# Reading a nanobody interface on FliT, one mutation at a time

The target is the flagellar protein FliT from Idiomarina baltica; the stretch used may be one domain of it. FliT proteins are known as chaperones in flagellum assembly.

Target sequence: MKEALKQLQTLTQHFEQTVAAEDYAAAELALLQLEKHFTQLPDGWQNDDAIKTELLRVQETLTTYRQALQQAKDTAKDDISRLGKSKKGVKAYTK

The site lies on target helices. It mixes greasy residues (L31, F38, L55, L56, V58, L62), the aromatic W45, and charged or polar ones (E35, K52, Q59, E60, R66). The structures and binding outcomes are all computed from modeled complexes; nothing here is measured.

The binder is a nanobody, which meets its target mainly through three loops, CDR1, CDR2 and CDR3. Its residues are numbered straight along the chain. "The parent" means the best design so far, and each mutant is compared with it. The first parent is this one.

Starting binder: QVQLVESGGGLVQAGGSLRLSCAASGRSLSDFAMGWFRQAPGKEREFVAVVSYDGGRTDYAHSVKGRFTISRDNAKNTVYLQMNSLKPEDTAVYYCAVLLDFSAVRQALYWGQGTQVTVSS

Co-folded model of the target and the binder:
């Protein structure tokens, strides 16, 4: 239990850092590592308040990550729209 | 502290329908996947259905697919299970569960108290 908590804390901190850095490729990999570790938690983890607290931190960071991804998607759509309007007026370089 | 309270269970004839509700208190569940599990007498608790945090993805146990529909209303902090074409084999205590929405393993963080569903032939 104690080693599982320490590894969970390390993986959670890493995930938080990748999300804060807006490194979405690294964040996706960090999330996959968290998923793998979660499947390997020792029996009885649901009775461990410290583990549950860390898992709630992961969930909060996931919410931030989802919001950041949606923002990035919206920005990309806006950029494509502006480029499309420029293309209509000037015959831009996009195919 | 999260508390989950299931309701809507009862006795119903085979072929009938029931709608289960799971109301959460103590914390908003809008960030979590939610699931339904069931336990028949003398059997282990089994997965029934799961819905993602935003309602956009669902999955079902093979035995209920096409008959049961899971849904959620995040504004009401509530999860539902619509059960149609009920069979005696569906008789069980049904449990609502909070699931972590970053894992493919359907392990619950919190469980409800359960609601009995009995389907008579």
């Amino acid at each position: 239990m104690k080693e599982a908590l320490k590894q969970l804390q390390t993986l959670t901190q890493h995930f938080e850092q990748t999300v804060a850095a807006e490194d979405y490729a690294a964040a996706e990999l960090a999330l996959l590592q968290l998923e793998k570790h979660f499947t390997q938690l020792p029996d009885g983890w649901q009775n461990d308040d410290a583990i549950k607290t860390e898992l709630l931190r992961v969930q909060e960071t996931l919410t931030t990550y989802r919001q950041a991804l949606q923002q990035a998607k919206d920005t990309a759509k806006d950029d494509i729209s502006r480029l499309g309007k420029s293309k209509k007026g000037v015959k831009a370089y996009t195919k | 502290q999260v508390q989950l309270v299931e309701s809507g269970g009862g006795l119903v004839q085979a072929g009938g329908s029931l709608r289960l509700s799971c109301a959460a208190s103590g914390r908003s569940l809008s960030d979590f996947a939610m699931g339904w599990f069931r336990q028949a007498p003398g059997k282990e608790r089994e997965f029934v259905a799961v819905v993602s945090y935003d309602g956009g993805r669902t999955d079902y146990a093979h035995s209920v697919k096409g008959r049961f529909t899971i849904s959620r209303d995040n504004a009401k902090n509530t999860v539902y299970l619509q059960m149609n074409s009920l069979k005696p084999e569906d008789t069980a205590v049904y449990y609502c569960a909070v699931l972590l929405d970053f894992s493919a393993v359907r392990q619950a963080l919190y469980w409800g108290q359960g609601t009995q569903v009995t389907v008579s032939s």

## CDR1, CDR2 and the CDR3 loop

Q: In the parent, binder R27 in CDR1 rests against target L56, and binder S103 in CDR3 touches target F38. Could you be kind and say whether, after R27Q and S103Q together, the binder is predicted to attach to the target better than before?

A: No, it is predicted to attach less well, so the parent stays. Neither new glutamine can be placed with confidence in the model, so there are no reliable new contacts to explain the drop. Since the two mutations arrive together, neither can be singled out.

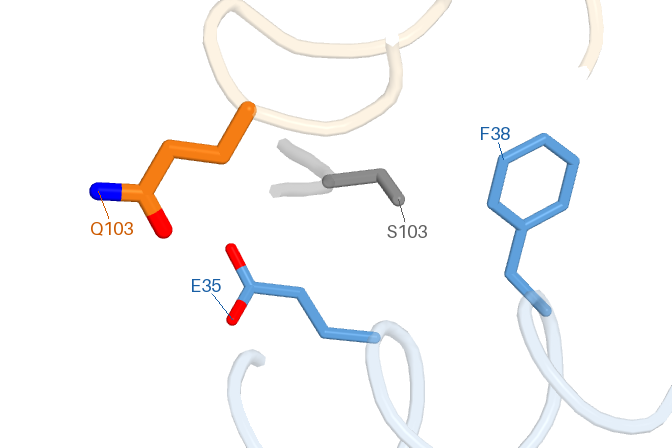
Close-up of S103Q, laid onto the earlier design's pose, with target residues E35 and F38; the old side chain is gray, the new one orange and the target blue. These views use one predicted model apiece and draw its polar contacts as dashes; a bond that most other predictions lack is treated as absent in the text.

Q: V50, near CDR2, has no lasting contact with the target. Q107, in CDR3, lies against target F38. Does the pair V50E and Q107Y strengthen or weaken the predicted complex with the target?

A: It strengthens it, by a large predicted margin, and both mutations are carried into the new parent. Y107 now touches W45 as well as F38, while E50 still meets nothing on the target. Nearby, F32 reaches E60, Y53 reaches Q67, and F102 trades L31 for L55; D31 loses a backbone hydrogen bond to Q59. An aromatic tyrosine plausibly suits two aromatic neighbors, but no mutant separates its share from that of E50.

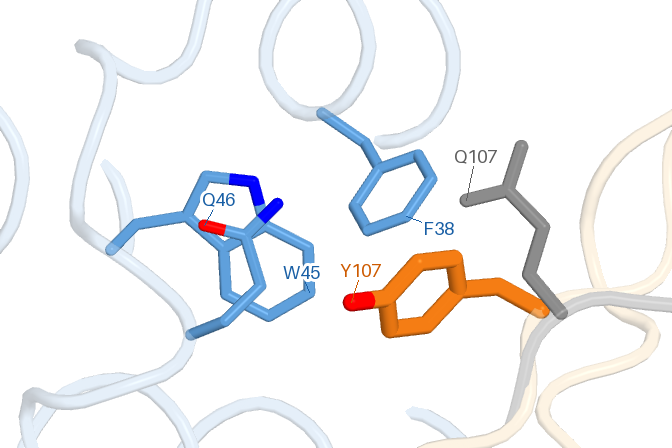
Close-up of Q107Y, with the old binder laid onto the new pose and target residues F38, W45 and Q46.

## The center of CDR3

Q: F102 sits mid-CDR3, and in the parent its ring lies against target E35, F38, L55, V58 and L62. If F102R were made, would predicted binding to the target suffer?

A: Yes, predicted binding would suffer badly, and the parent stays. The model finds no dependable position for R102. The likely reason is polarity: a charged arginine is a poor substitute for a greasy ring among mostly greasy neighbors.

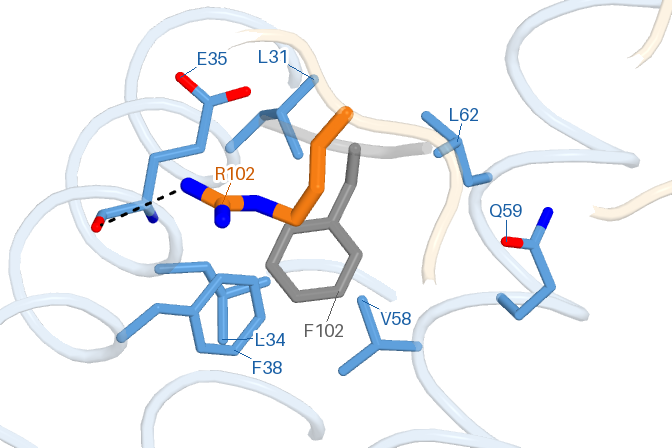
Close-up of F102R, with target residues L31, L34, E35, F38, V58, Q59 and L62.

Q: Next door, D101 uses its backbone to hydrogen-bond to target Q59 and R66, and its side chain adds a hydrogen bond to Q59 and a salt bridge with R66. F102 keeps the contacts just described. Could you say, please, whether D101G with F102L is predicted to make the binder attach better than before?

A: No, it is predicted to attach much less well, and the parent stays. G101 keeps the backbone bonds but has no side chain to pair with R66. L102 touches L31, E35 and F38, and no longer L55, V58 or L62. The whole pose also shifts: R27 leaves L56, and D31 leaves E60 for a backbone hydrogen bond to Q59. Lost charge and a smaller greasy side chain may both matter, but this mutant cannot divide the blame.

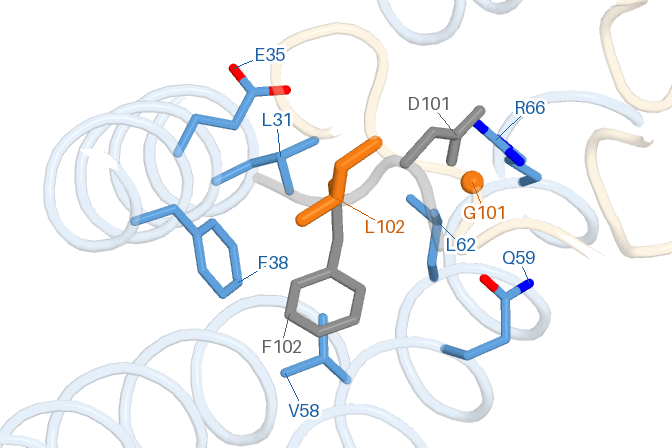
Close-up of D101G and F102L, with the old binder laid onto the new pose and target residues L31, E35, F38, V58, Q59, L62 and R66.

Q: Now D101 changes alone. D101Q swaps the acid for a neutral side chain of similar character but greater length. Does it strengthen or weaken the predicted complex?

A: It weakens it, plainly though not drastically, and the parent stays. Q101 keeps the backbone hydrogen bonds to Q59 and R66, but the salt bridge with R66 and the side-chain bond to Q59 are gone. Y107 also loses W45, and L109 loses K52. The simplest inference is charge: glutamine has none to offer the positive R66.

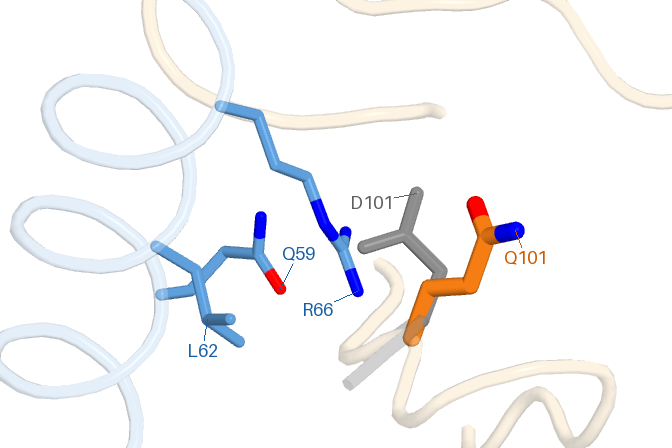
Close-up of D101Q, with target residues Q59, L62 and R66.

## Along the whole of CDR3

Q: L100 lies just before D101, against target F38 and L55. If L100K were made, would predicted binding to the target suffer?

A: Yes, it would suffer heavily, and the parent stays. K100 has no trustworthy placement in the model. Leucine is greasy and lysine is charged, so the new side chain probably fits poorly beside F38 and L55.

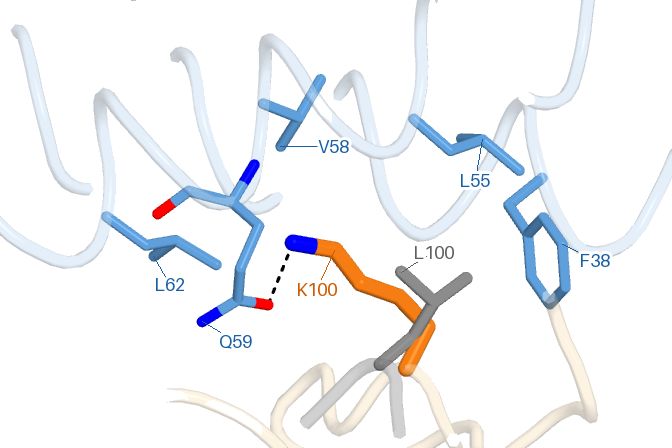
Close-up of L100K, with target residues F38, L55, V58, Q59 and L62.

Q: L109, toward the end of CDR3, touches target W45, K52, L55 and L56. Could you kindly say whether L109I is predicted to make the binder attach better than before?

A: No, about as before, and the parent stays. I109 keeps K52, L55 and L56 but lets go of W45. Other contacts are traded: Y53 gains a hydrogen bond to Q67 and S103 one to E35, while D101 loses its side-chain bond to Q59. Isoleucine is as greasy as leucine and the same size, which probably explains the small effect.

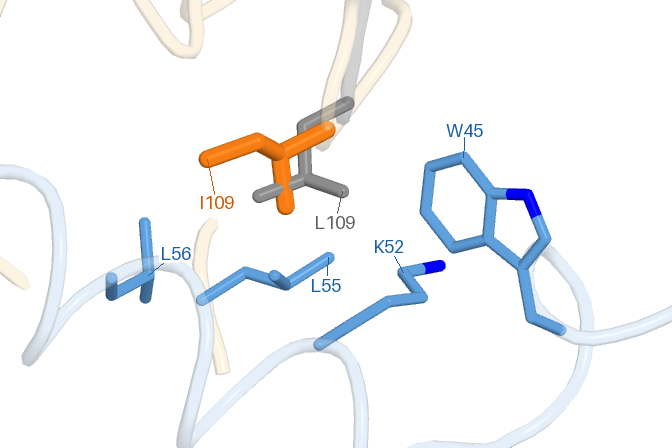
Close-up of L109I, with target residues W45, K52, L55 and L56.

Q: D101 comes up again, with its salt bridge to R66 and its hydrogen bonds to Q59 and R66. D101L puts a greasy side chain in its place. Does this strengthen or weaken the predicted complex?

A: It weakens it, again plainly, and the parent stays. L101 keeps the backbone hydrogen bonds, but the side chain's bonds to Q59 and R66 vanish. Y53 gains a hydrogen bond to Q67, while Y107 loses W45. As with Q101, the missing negative charge opposite R66 is the likely cause.

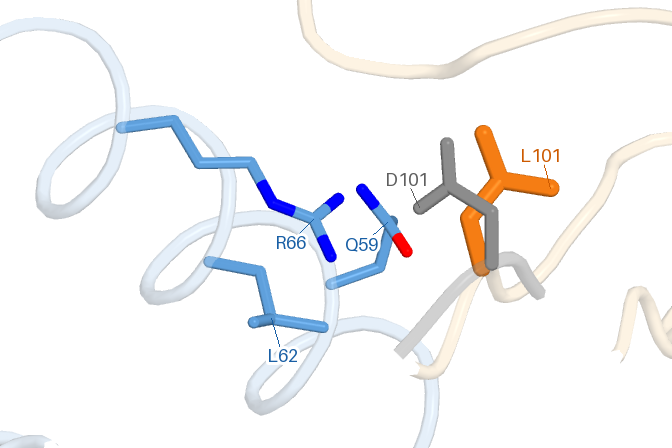
Close-up of D101L, with target residues Q59, L62 and R66.

Q: Y110, near the end of CDR3, lies against target K52 and L56. Y110D would set an acid near that lysine. Would predicted binding to the target suffer?

A: Yes, it would suffer severely, and the parent stays. D110 does form a salt bridge with K52, but the contact with L56 is lost. The inference is that a small charged side chain does not make up for tyrosine's broad aromatic one, even with a lysine to pair with.

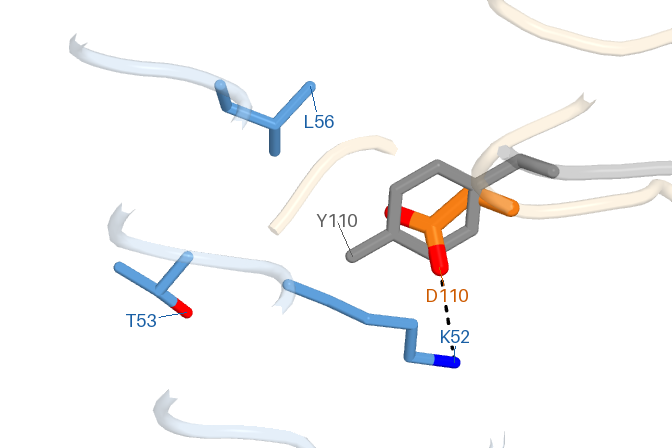
Close-up of Y110D, with target residues K52, T53 and L56.

Q: S103 only grazes target E35 and F38 in the parent. S103T makes the side chain slightly larger. Would you say whether the binder is then predicted to attach better than before?

A: No, about as before, and the parent stays. T103 does settle more firmly against E35 and F38. Meanwhile F102 swaps L62 for L31, and Y107 loses W45. The small gain in size may simply be offset by these losses.

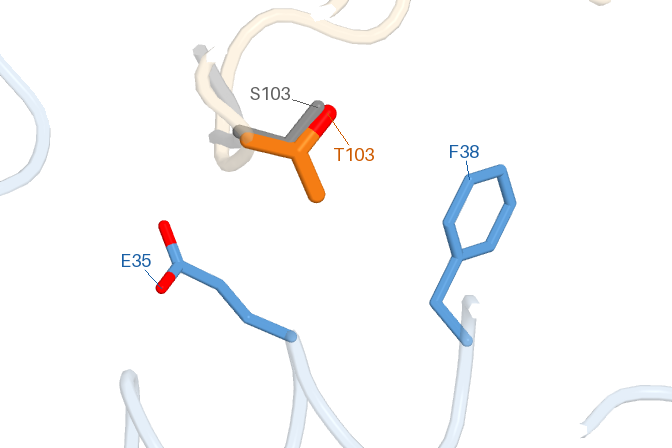
Close-up of S103T, with the old binder laid onto the new pose and target residues E35 and F38.

## CDR1 together with CDR3

Q: In CDR1, R27 touches target L56 and forms a salt bridge with E60, while F32 lies against L56, Q59 and E60. Do R27I and F32R, made together, strengthen or weaken the predicted complex?

A: They weaken it greatly, and the parent stays. Neither I27 nor R32 can be located with confidence. Isoleucine cannot pair with E60, and arginine gives up the aromatic ring at 32; either could contribute, and the pair does not say which.

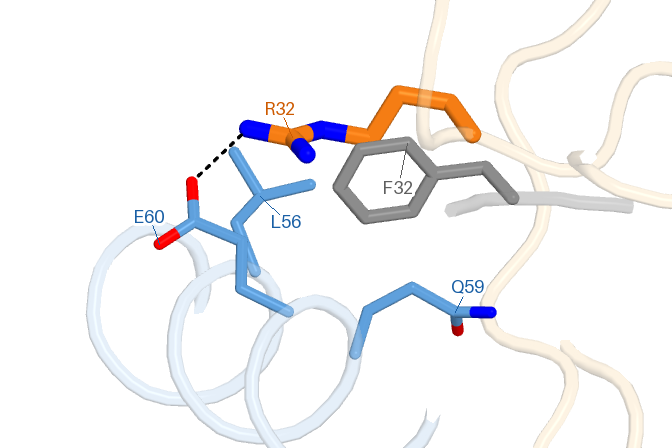
Close-up of F32R, with target residues L56, Q59 and E60.

Q: F102 still touches E35, F38, L55, V58 and L62, and L109 still touches W45, K52, L55 and L56. If F102N and L109Y were made together, would predicted binding to the target suffer?

A: Yes, it would suffer greatly, and the parent stays. The model settles on no clear position for either new side chain. Asparagine is small and polar where a large greasy ring sat, which probably hurts, but the share due to Y109 remains unknown.

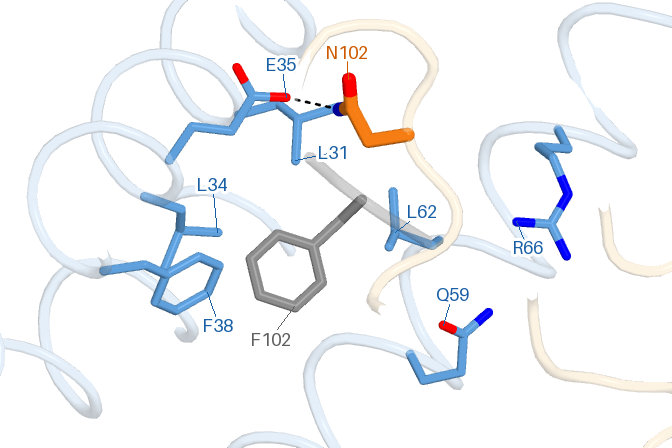
Close-up of F102N, with target residues L31, L34, E35, F38, Q59, L62 and R66.

Q: F32 rests against L56, Q59 and E60, and Y107 against F38 and W45. Could you be so kind as to say whether F32H with Y107D is predicted to make the binder attach better than before?

A: No, it is predicted to attach less well, and the parent stays. H32 keeps L56 and Q59 but loses E60; D107 keeps F38 but loses W45. D101 also loses its backbone hydrogen bond to R66, though D31 gains one to Q59. Replacing an aromatic ring with a small acid beside W45 is a plausible part of the cost, but the two mutations are not separated.

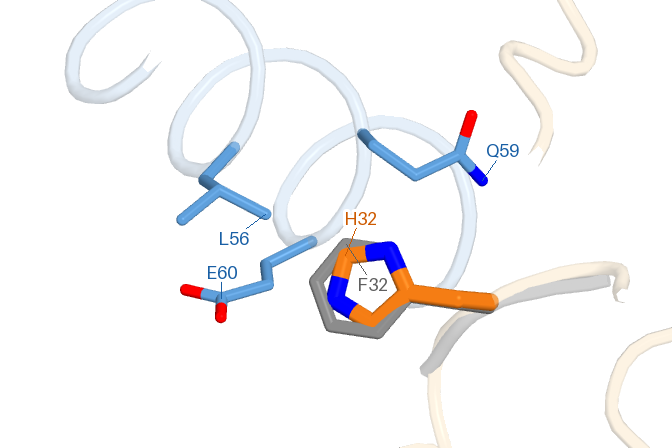
Close-up of F32H, with target residues L56, Q59 and E60.

## The far side of CDR3, and CDR1 again

Q: R106, in CDR3, makes no lasting contact with the target. Does R106P strengthen or weaken the predicted complex?

A: It strengthens it, by a plain predicted margin, and P106 joins the new parent. The proline touches nothing on the target either. L100 moves from F38 to Q59, and F102 loses L62. These contacts do not explain the gain, so its cause stays open.

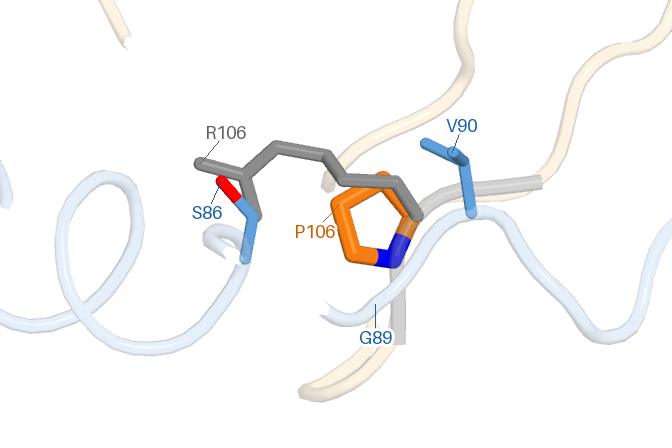
Close-up of R106P, with the old binder laid onto the new pose and target residues S86, G89 and V90.

Q: The parent now carries P106, which has no lasting contact, and Y110, which lies against K52 and L56. If P106T and Y110W were made together, would predicted binding to the target suffer?

A: Yes, it would suffer greatly, and the parent stays. W110 still meets K52 and L56, T106 merely brushes K91, and L100 and F102 even pick up F38 and L31. The contacts do not account for the loss, and the two mutations cannot be told apart.

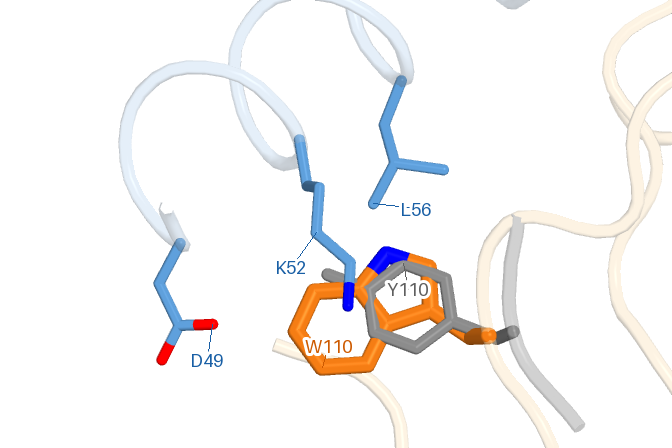
Close-up of Y110W, with target residues D49, K52 and L56.

Q: F32 changes alone this time, from its place against L56, Q59 and E60. F32K offers a positive charge near the acidic E60. Please say whether the binder is then predicted to attach better than before.

A: No, it is predicted to attach far less well, and the parent stays. K32 does form a salt bridge with E60 and still touches L56, but it loses Q59. The inference is that the new charge pair does not repay the loss of the aromatic ring.

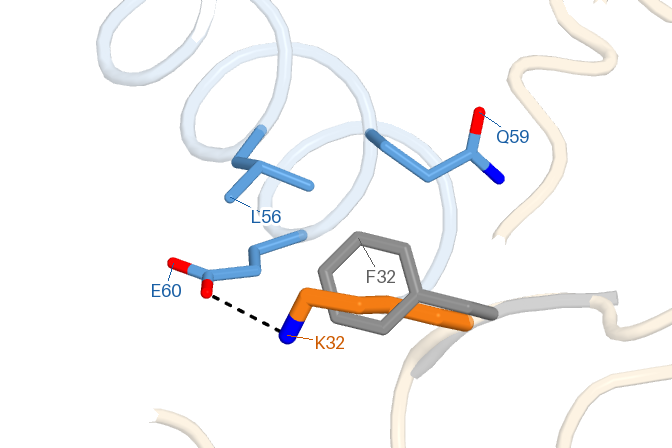
Close-up of F32K, with target residues L56, Q59 and E60.

Q: A108, between Y107 and L109, has no lasting contact with the target. Does A108V strengthen or weaken the predicted complex?

A: It weakens it greatly, and the parent stays. V108 just brushes Y93, while V2, L100 and F102 gain contacts with L56, F38 and L31. The listed contacts look no poorer, so they do not explain the loss; valine's extra bulk may be a poor fit there.

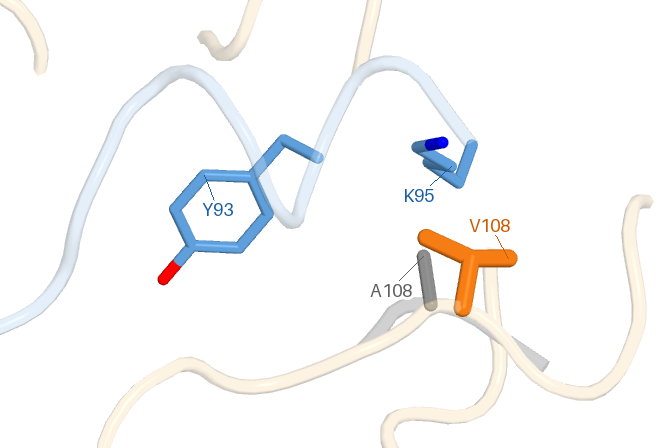
Close-up of A108V, with target residues Y93 and K95.

## The best design and what this site asks for

The best design overall is the parent carrying V50E, Q107Y and R106P. It is predicted to bind far better than the starting binder.

Final binder: QVQLVESGGGLVQAGGSLRLSCAASGRSLSDFAMGWFRQAPGKEREFVAEVSYDGGRTDYAHSVKGRFTISRDNAKNTVYLQMNSLKPEDTAVYYCAVLLDFSAVPYALYWGQGTQVTVSS

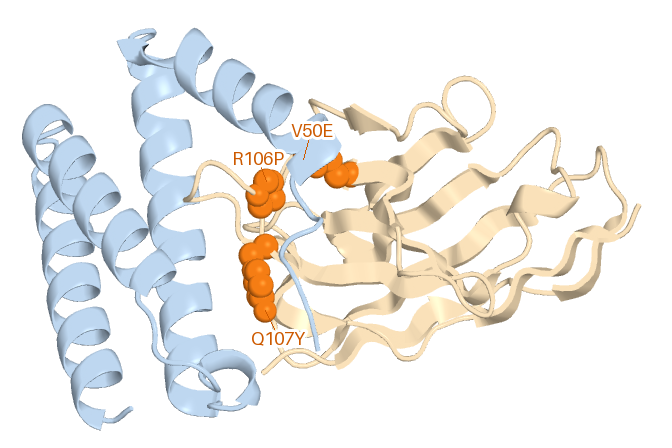
The whole final complex, with the target pale blue, the binder pale orange, and the side chains that differ from the start as orange spheres.

The predictions favor a greasy and aromatic core in CDR3. Position 102 wants phenylalanine: arginine alone is very costly, and leucine and asparagine fare badly in company with other mutations. Position 100 wants a greasy side chain, not lysine. Position 109 accepts leucine or isoleucine equally. Position 110 favors tyrosine over aspartate, while tryptophan has been tried only alongside another mutation.

Charge helps where it has a partner and costs no greasy contact. D101, facing the target's R66, is the clearest case, since both neutral replacements tried alone weaken the prediction. At position 32, phenylalanine is favored, and a lysine that pairs with E60 does not replace it. Keeping R27 near E60 looks sensible, but its replacements were never tested alone.

Tyrosine at 107, beside F38 and W45, is a promising choice whose credit is shared with E50. Position 103 tolerates serine or threonine. Positions without direct contact still deserve care: proline at 106 helps and valine at 108 hurts, for reasons the contacts do not show. Above all, avoid placing charge in the greasy center, and do not assume that a new salt bridge will pay for a lost ring.